Antibody variants against a helical surface of a Bacillaceae protein

The surface covered by this antibody belonged to a small cytosolic protein from Bacillaceae. At its center lay a helix rich in glutamate and glutamine, which ran into a loop carrying a phenylalanine. Neighboring helices added basic residues at the edges. The binder was an Fv, a pair of heavy and light variable domains.

Target: MKTIYDVRQLLKKYGTYIYTGNRLGDLELMEMEIEELQQYGFIQKEDYISAKLLLRKETAIIRDQQKREGKNK

Starting design: VH: QVQLVQSGAEVKKPGSSVKVSCKASGGTSDFYTISWVRQAPGQGLEYLGYIISFNGRTNYNEKFKGRVTITADKSTSTAYMELSSLRSEDTAVYYCARVERKSPSVSRGKMVWGQGTMVTVSS VL: DVVMTQSPLSLPVTLGQPASISCRSSQSLLTDLGNNLLNWFQQRPGQSPRRLIYNGSNRDSGVPDRFSGSGSGTDFTLKISRVEAEDVGVYYCMQQNEGRWTFGQGTKLEIK

Structure prediction before any mutation:
Amino acid sequence: MKTIYDVRQLLKKYGTYIYTGNRLGDLELMEMEIEELQQYGFIQKEDYISAKLLLRKETAIIRDQQKREGKNK
Amino acid sequence: QVQLVQSGAEVKKPGSSVKVSCKASGGTSDFYTISWVRQAPGQGLEYLGYIISFNGRTNYNEKFKGRVTITADKSTSTAYMELSSLRSEDTAVYYCARVERKSPSVSRGKMVWGQGTMVTVSS
Amino acid sequence: DVVMTQSPLSLPVTLGQPASISCRSSQSLLTDLGNNLLNWFQQRPGQSPRRLIYNGSNRDSGVPDRFSGSGSGTDFTLKISRVEAEDVGVYYCMQQNEGRWTFGQGTKLEIK
């Protein structure tokens, strides 16, 4: 698992599609759904950890980008 | 509404095996688990293992050291739990429980239990 | 391995009075997202278990609001605000981890 697309495909495999047009909101909802899948045993710990790290890394990138854009205004 | 109906009571001799069935009716989801729990007379609940519906992946309580096998037949909507090398301490009521993954129409996954199957192990 | 410890193991209560059952986990059940992976079950005499509470404090469908769950991390409580005759039975806490279940010993609630 290497990309946010891979996380979306994993969720889609389990009947969940999250694309609201708000990227930070989508990432938060995706992490909540990944936690539920792990909680009930649908996915293994390795996939859970990989997905969680990818989601948090992307969240940090977007927040850092928004911080720079706000600073340039 | 999902209902779980389990097979009837069984009397077994030590060293034999038992296979308990758990048939679902009314279920509409492909994304669920079937978990197995037992309860010895006058005792608490003890987890045995689970199976995931769509891929057949299982997980077992290591206490049973490979004596438990959980399977499913999707064509009949039936899960099975087999316990081998039976001992007198395996005398219990065996329950199946189904947990569906949440969906847009259900804010939290539903949990439904079978009625229980008494297994008596006696010489 | 997670150990779940309930107290008391026997709980005689007068009809209409409150009841409180404690559950302690040997490990924290709190996730990074703020969910407590703890459930409460009721088993009436001669019946299958029934889930009352999930994620520490959320009532399952059809559970009366006199049942409430509280606590976080390692210490959890099930409360019944006013005990009714139909509440007689055994109550279990249960933690869930990767689909695996660990139950407490059970608390037998009786009407005195």
């Amino acid at each position: 698992m290497k990309t946010i697309y891979d996380v979306r495909q994993l969720l889609k495999k389990y009947g969940t599609y999250i694309y609201t047009g708000n990227r930070l909101g989508d990432l938060e909802l995706m992490e909540m759904e990944i936690e539920e899948l792990q909680q009930y045993g649908f996915i293994q710990k390795e996939d859970y950890i990989s997905a969680k790290l990818l989601l948090r890394k992307e969240t940090a990138i977007i927040r850092d980008q928004q911080k720079r854009e706000g600073k340039n205004k | 509404q999902v209902q779980l109906v389990q097979s009837g009571a069984e009397v077994k001799k030590p060293g034999s095996s038992v296979k308990v069935s758990c048939k679902a009716s009314g279920g509409t989801s492909d994304f669920y688990t079937i978990s197995w729990v037992r309860q010895a007379p006058g005792q608490g609940l003890e987890y045995l293992g689970y199976i995931i519906s769509f891929n057949g992946r299982t997980n077992y309580n290591e206490k049973f050291k490979g004596r438990v096998t959980i399977t499913a037949d999707k064509s009949t909507s039936t899960a099975y739990m087999e316990l081998s090398s039976l001992r007198s301490e395996d005398t219990a009521v065996y329950y199946c429980a189904r947990v569906e993954r949440k969906s847009p129409s259900v804010s939290r996954g539903k949990m439904v239990w079978g009625q229980g199957t008494m297994v008596t192990v006696s010489s | 391995d997670v150990v779940m410890t309930q107290s008391p193991l026997s709980l005689p209560v007068t009809l209409g009075q409150p009841a409180s059952i404690s559950c302690r986990s040997s490990q924290s059940l709190l996730t990074d997202l703020g969910n407590n992976l703890l459930n409460w079950f009721q088993q009436r005499p001669g019946q299958s278990p029934r889930r009352l509470i999930y994620n520490g404090s959320n009532r399952d469908s059809g559970v009366p609001d006199r049942f409430s769950g509280s606590g976080s991390g390692t210490d959890f409580t099930l409360k019944i605000s006013r005990v009714e005759a139909e509440d007689v039975g055994v109550y279990y806490c249960m933690q869930q981890n990767e689909g695996r279940w660990t139950f407490g010993q059970g608390t037998k609630l009786e009407i005195k």

All structures and effects on binding came from computation, so they are presumably sensible estimates, but none was measured. Binder residues carry H: or L: for the heavy or light chain, and target residues have no prefix. Numbering runs sequentially along each chain and follows no antibody scheme. Each variant was made from and compared with the baseline, the best design so far, which at first was the starting design.

The first variant, H:R101V/L:G99T, was predicted to bind worse. In the third heavy loop, H:R101 had formed a salt bridge with E33, hydrogen-bonded to T16 and lain against L37 and F42. Valine has neither that charge nor that reach. In the third light loop, L:G99 had shared a backbone hydrogen bond with Q39. The variant could not be placed reliably on the target, so its new contacts were unknown.

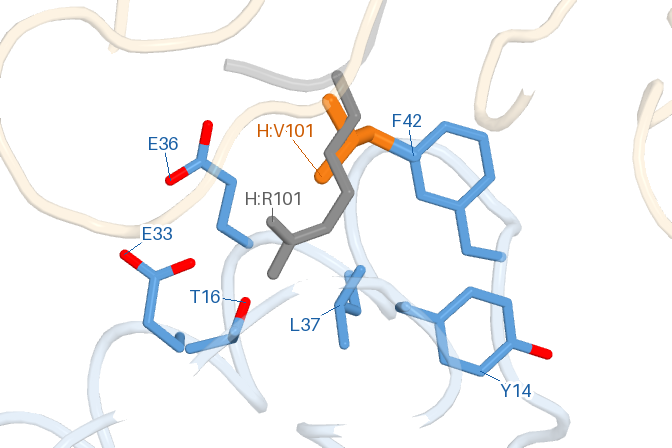
H:R101V is shown near Y14, T16, E33, E36, L37 and F42, with the old side chain gray, the new one orange and the target residues blue. Dashes in these pictures mark polar contacts in a single prediction; the text follows the consensus of the predictions, so the two can differ.

L:Q96L/L:E98T was a poorer predicted binder. L:Q96 had rested against Q39 and Y40 and hydrogen-bonded to the Q39 backbone, while L:E98 had only grazed the end of the central helix. No dependable complex emerged, but leucine's side chain cannot make that hydrogen bond, which may have contributed.

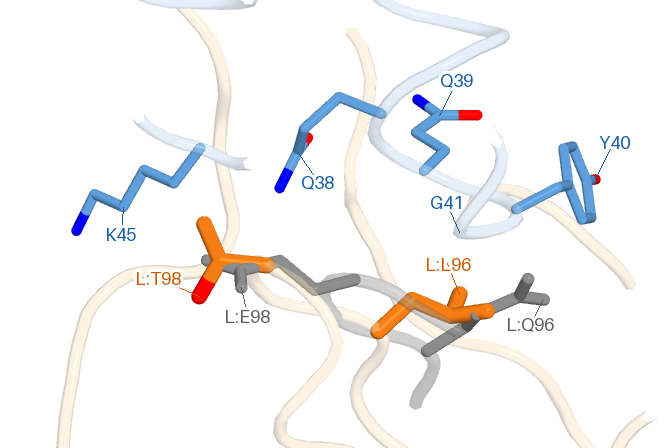
L:Q96L and L:E98T are shown beside target residues Q38, Q39, Y40, G41 and K45.

H:K102H/L:Q96S was expected to hurt. H:K102 had formed salt bridges with E33 and E36, which a shorter, mostly neutral histidine would struggle to keep. Serine at L:96 was still polar but perhaps too short to reach Q39 and Y40. Both explanations remained inferences, since the variant's position was uncertain.

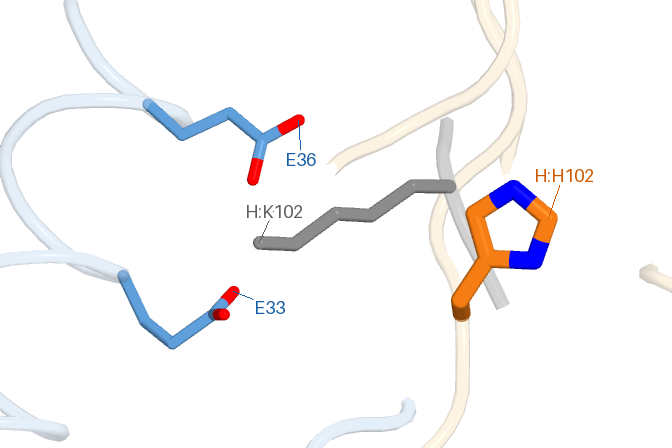
H:K102H is shown with the target's E33 and E36.

H:Y32W/H:R57F was computed to be unfavorable. H:Y32 had only brushed F42, whereas H:R57, in the second heavy loop, had hydrogen-bonded to the backbone of G41 and F42. Arginine suits exposed backbone oxygens, and a phenylalanine ring offers them no donor. Without a trustworthy structure, that loss could not be separated from the added bulk of tryptophan.

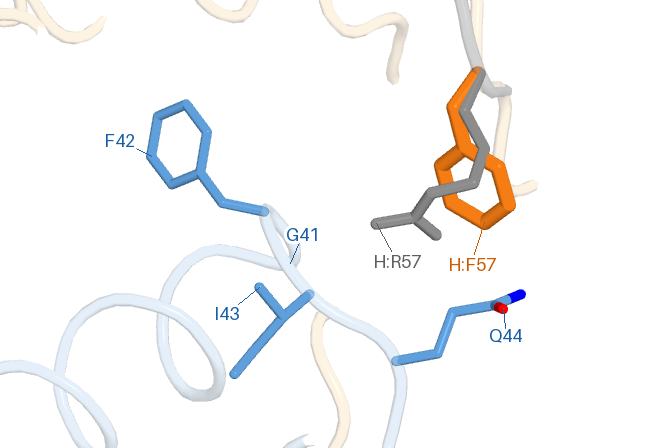
H:R57F, overlaid on the baseline's pose, is shown by the target loop from G41 to Q44.

H:K102L/L:D32F was predicted to bind worse. H:K102 had paired with the acidic E33 and E36, and L:D32, in the first light loop, with the basic K52 and R56. The new contacts were unresolved, but putting hydrophobic side chains opposite two charged patches plausibly cost both sets of salt bridges.

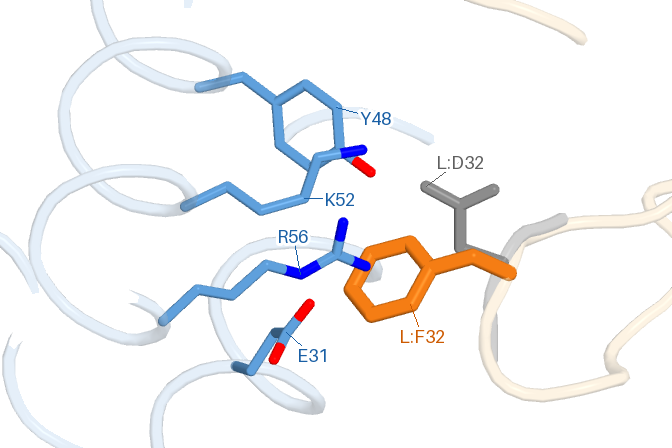
L:D32F, overlaid on the baseline's pose, is shown among target residues E31, Y48, K52 and R56.

H:R57N/L:Q96N gave a poorer predicted binder, with no settled placement. Both original residues had hydrogen-bonded to target backbone, H:R57 at G41 and F42 and L:Q96 at Q39. Asparagine can donate such bonds too, but it is shorter than either, which suggested that reach mattered at one or both sites.

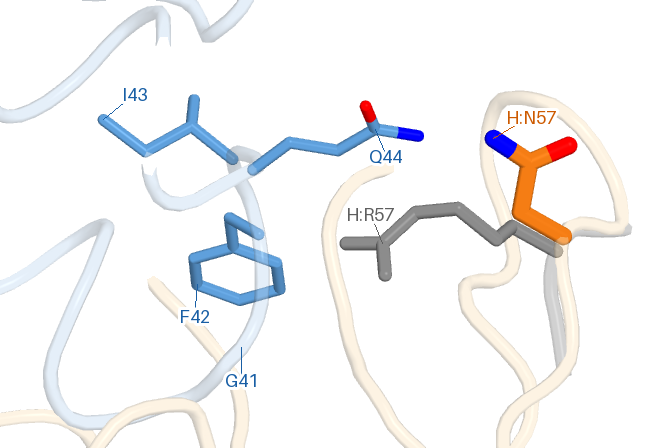
H:R57N is shown next to the target's G41, F42, I43 and Q44.

The pair H:R108T/L:T31I was expected to hurt. H:R108 had made a salt bridge with E36 and a hydrogen bond with Y40, and L:T31 had hydrogen-bonded to E35. The edits removed a positive charge and a hydroxyl facing the acidic helix. Either loss could have mattered, and the modelled complex was too uncertain to say more.

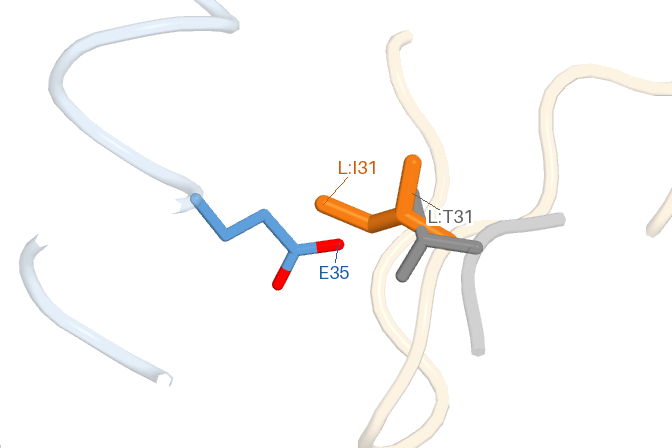
L:T31I, overlaid on the baseline's pose, is shown with the target's E35.

H:T33S/H:Y50D was computed to be unfavorable. H:T33 had sat against F42, and H:Y50 had lightly touched G41. Serine gave up a methyl group, and aspartate replaced an aromatic ring with a negative charge. This may have thinned the packing around the target loop, although no reliable arrangement was available to check.

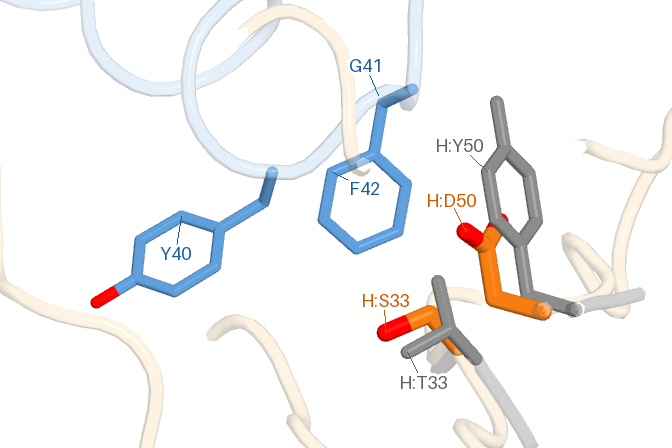
H:T33S and H:Y50D are shown near target residues Y40, G41 and F42.

L:L33K/L:N55Q was predicted to bind about as well as the baseline. L:L33 had lain against E31, M32 and E35. Lysine kept the packing with E31 and E35, lost M32 and gained salt bridges with E28 and E31. Position L:55 only skimmed Q39 before and after. The new charge pairs may simply have offset the lost hydrophobic contact, and the edits were not kept.

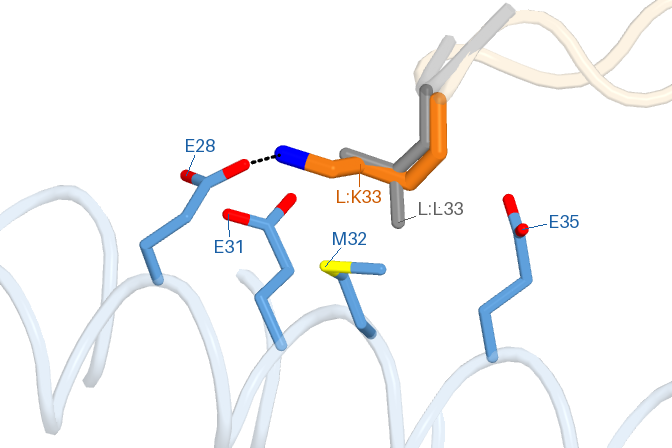
L:L33K is shown with target residues E28, E31, M32 and E35.

L:L33I/L:G99A was a poorer predicted binder. Isoleucine moved the branch point of the side chain that had met E31, M32 and E35. Alanine may have restricted the backbone shape that let L:G99 bond to Q39. With no credible view of the new interface, neither small change could be singled out.

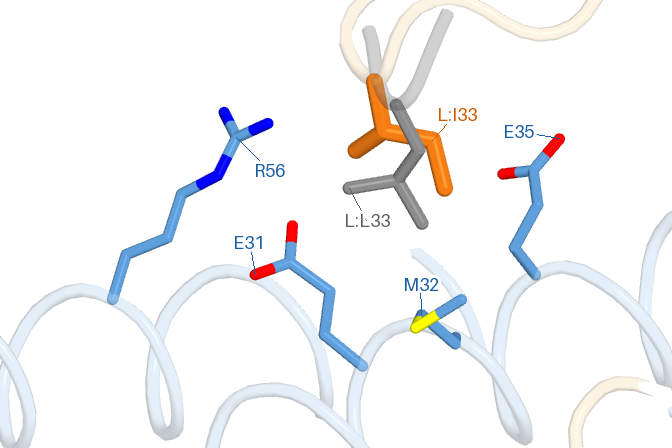
L:L33I is shown beside target residues E31, M32, E35 and R56.

H:T33I/L:T31A was predicted to bind worse, so the starting design remained the baseline. Isoleucine enlarged the residue that had touched F42, and alanine removed the hydroxyl that had bonded to E35. How this variant sat was unclear. Both replacements of L:T31 had lacked a hydroxyl, but each came with a second edit.

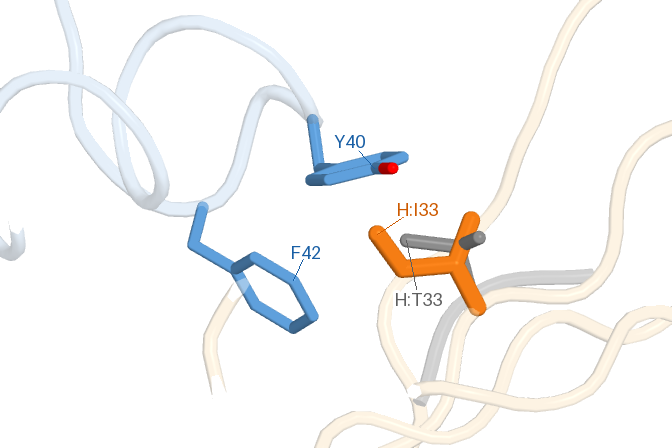
H:T33I, overlaid on the baseline's pose, is shown by the target's Y40 and F42.

H:I52V/L:E98D was predicted to bind far better and became the baseline. Each side chain lost one carbon. H:V52 still rested on F42, as isoleucine had. Where L:E98 had made only glancing contact, L:D98 formed backbone-to-backbone hydrogen bonds with Q38 and Q39 and a further hydrogen bond with Q38. Elsewhere, L:N97 gained a hydrogen bond to Q38, and H:Y50 settled against G41. The shorter residues may have let the loops seat more closely around the helix end, though neither edit was tested alone.

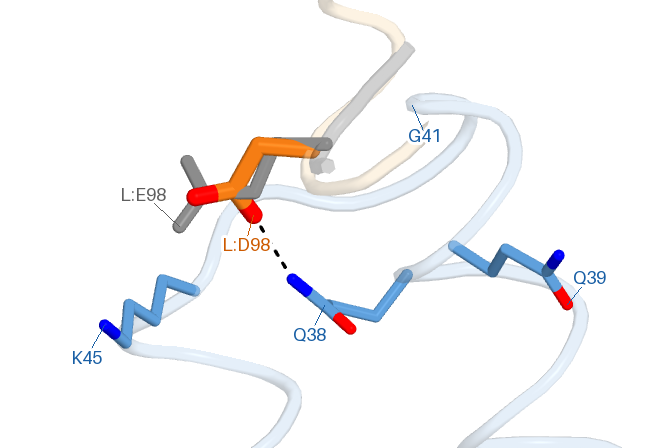
L:E98D is shown with target residues Q38, Q39, G41 and K45.

On that baseline, H:R101Q/H:K102H was computed to be unfavorable and was set aside. H:Q101 kept the bond to T16 and the packing with L37 and F42, but arginine's salt bridges with E33 and E36 gave way to a hydrogen bond with E33. H:H102 touched E36 and hydrogen-bonded to both glutamates, in place of lysine's salt bridge with E33. L:D98 also lost a hydrogen bond to Q38. With so much contact preserved, the likeliest cost was the missing positive charge.

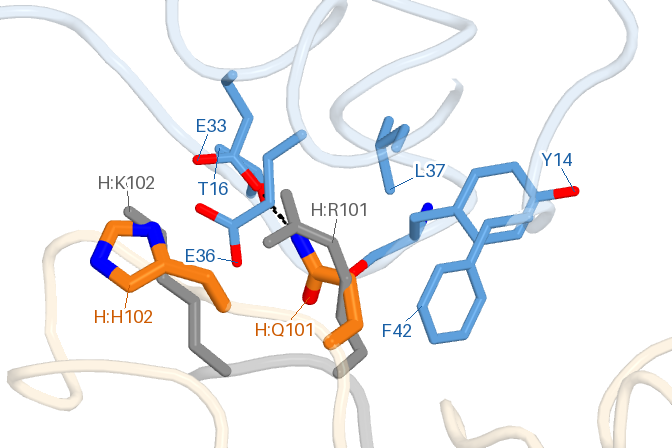
H:R101Q and H:K102H are shown among target residues Y14, T16, E33, E36, L37 and F42.

H:F54I/H:P104G was a better predicted binder, and both edits were carried forward. H:F54 had leaned on K13, whereas H:I54 met both K13 and Y14, and H:F31 lost its own contact with K13. H:P104 had made no consistent contact, while H:G104 just reached G15. Isoleucine may have fitted this edge better, or glycine may have relaxed the third heavy loop.

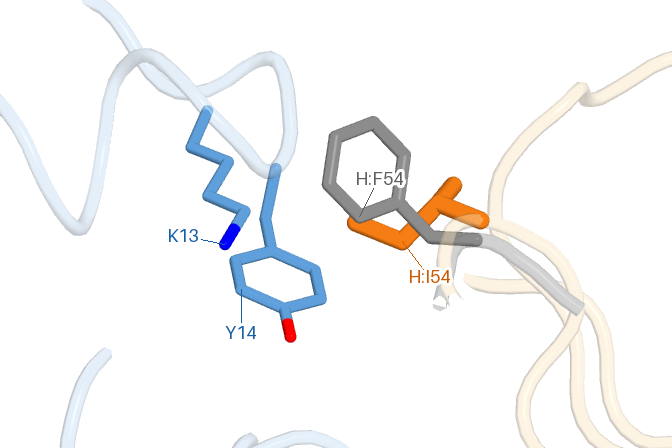
H:F54I is shown against the target's K13 and Y14.

H:F31K/H:G109N was expected to help and was also kept. H:F31 had covered Y14 and G15, and H:K31 added K13, presumably packing through its long carbon chain despite the like charge. H:G109 had had no lasting contact, but H:N109 lay against Y40 and hydrogen-bonded to it. Either gain could have accounted for the result.

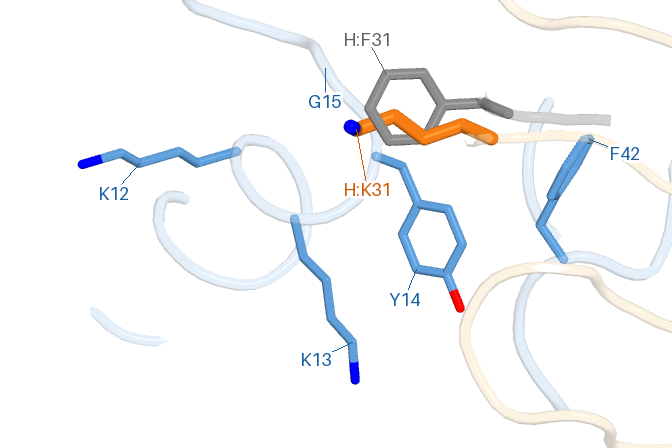
H:F31K is shown near target residues K12, K13, Y14, G15 and F42.

The best design overall thus carried H:F31K/H:I52V/H:F54I/H:P104G/H:G109N/L:E98D. It was predicted to bind far better than the start, and its interface was modelled with confidence.

Final design: VH: QVQLVQSGAEVKKPGSSVKVSCKASGGTSDKYTISWVRQAPGQGLEYLGYIVSINGRTNYNEKFKGRVTITADKSTSTAYMELSSLRSEDTAVYYCARVERKSGSVSRNKMVWGQGTMVTVSS VL: DVVMTQSPLSLPVTLGQPASISCRSSQSLLTDLGNNLLNWFQQRPGQSPRRLIYNGSNRDSGVPDRFSGSGSGTDFTLKISRVEAEDVGVYYCMQQNDGRWTFGQGTKLEIK

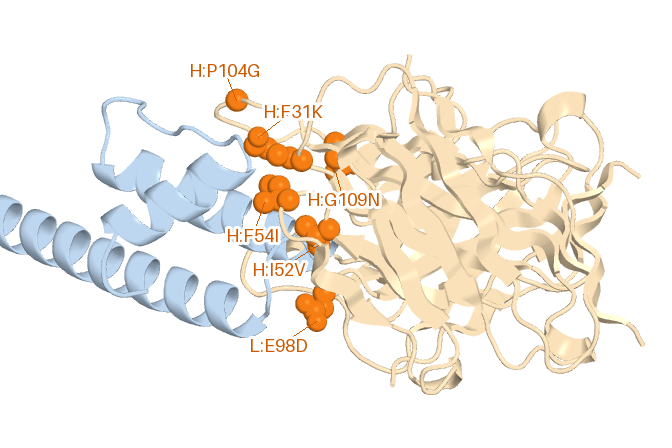
The whole final complex is shown with the target pale blue, the binder pale orange and the side chains that differ from the start as orange spheres.

Taken together, the predictions favored positive charge opposite E33 and E36, above all an arginine at H:101 that also reached T16, L37 and F42. In the final model, nearby H:S107 bonded to the same glutamates, and H:G104 paired with the backbone of G15 and Y17. Around G41 and F42, the favored design had compact side chains at H:33 and H:52, tyrosine at H:50 and a long hydrogen-bond donor at H:57. Lysine at H:31 and isoleucine at H:54 covered K13 and Y14, and asparagine at H:109 met Y40.

On the light chain, the predictions favored glutamine at L:96, a short aspartate at L:98 and glycine at L:99, in a loop hydrogen-bonded to Q38 and Q39. They also favored keeping a hydroxyl at L:31 for E35 and an acid at L:32 for K52 and R56, while L:33 appeared to accept leucine or lysine. Because the edits came in pairs, each single preference remained tentative. The changes the predictions argued against were neutralizing salt bridges, replacing polar contacts with hydrophobic ones, and shortening the donors that reached the target's backbone.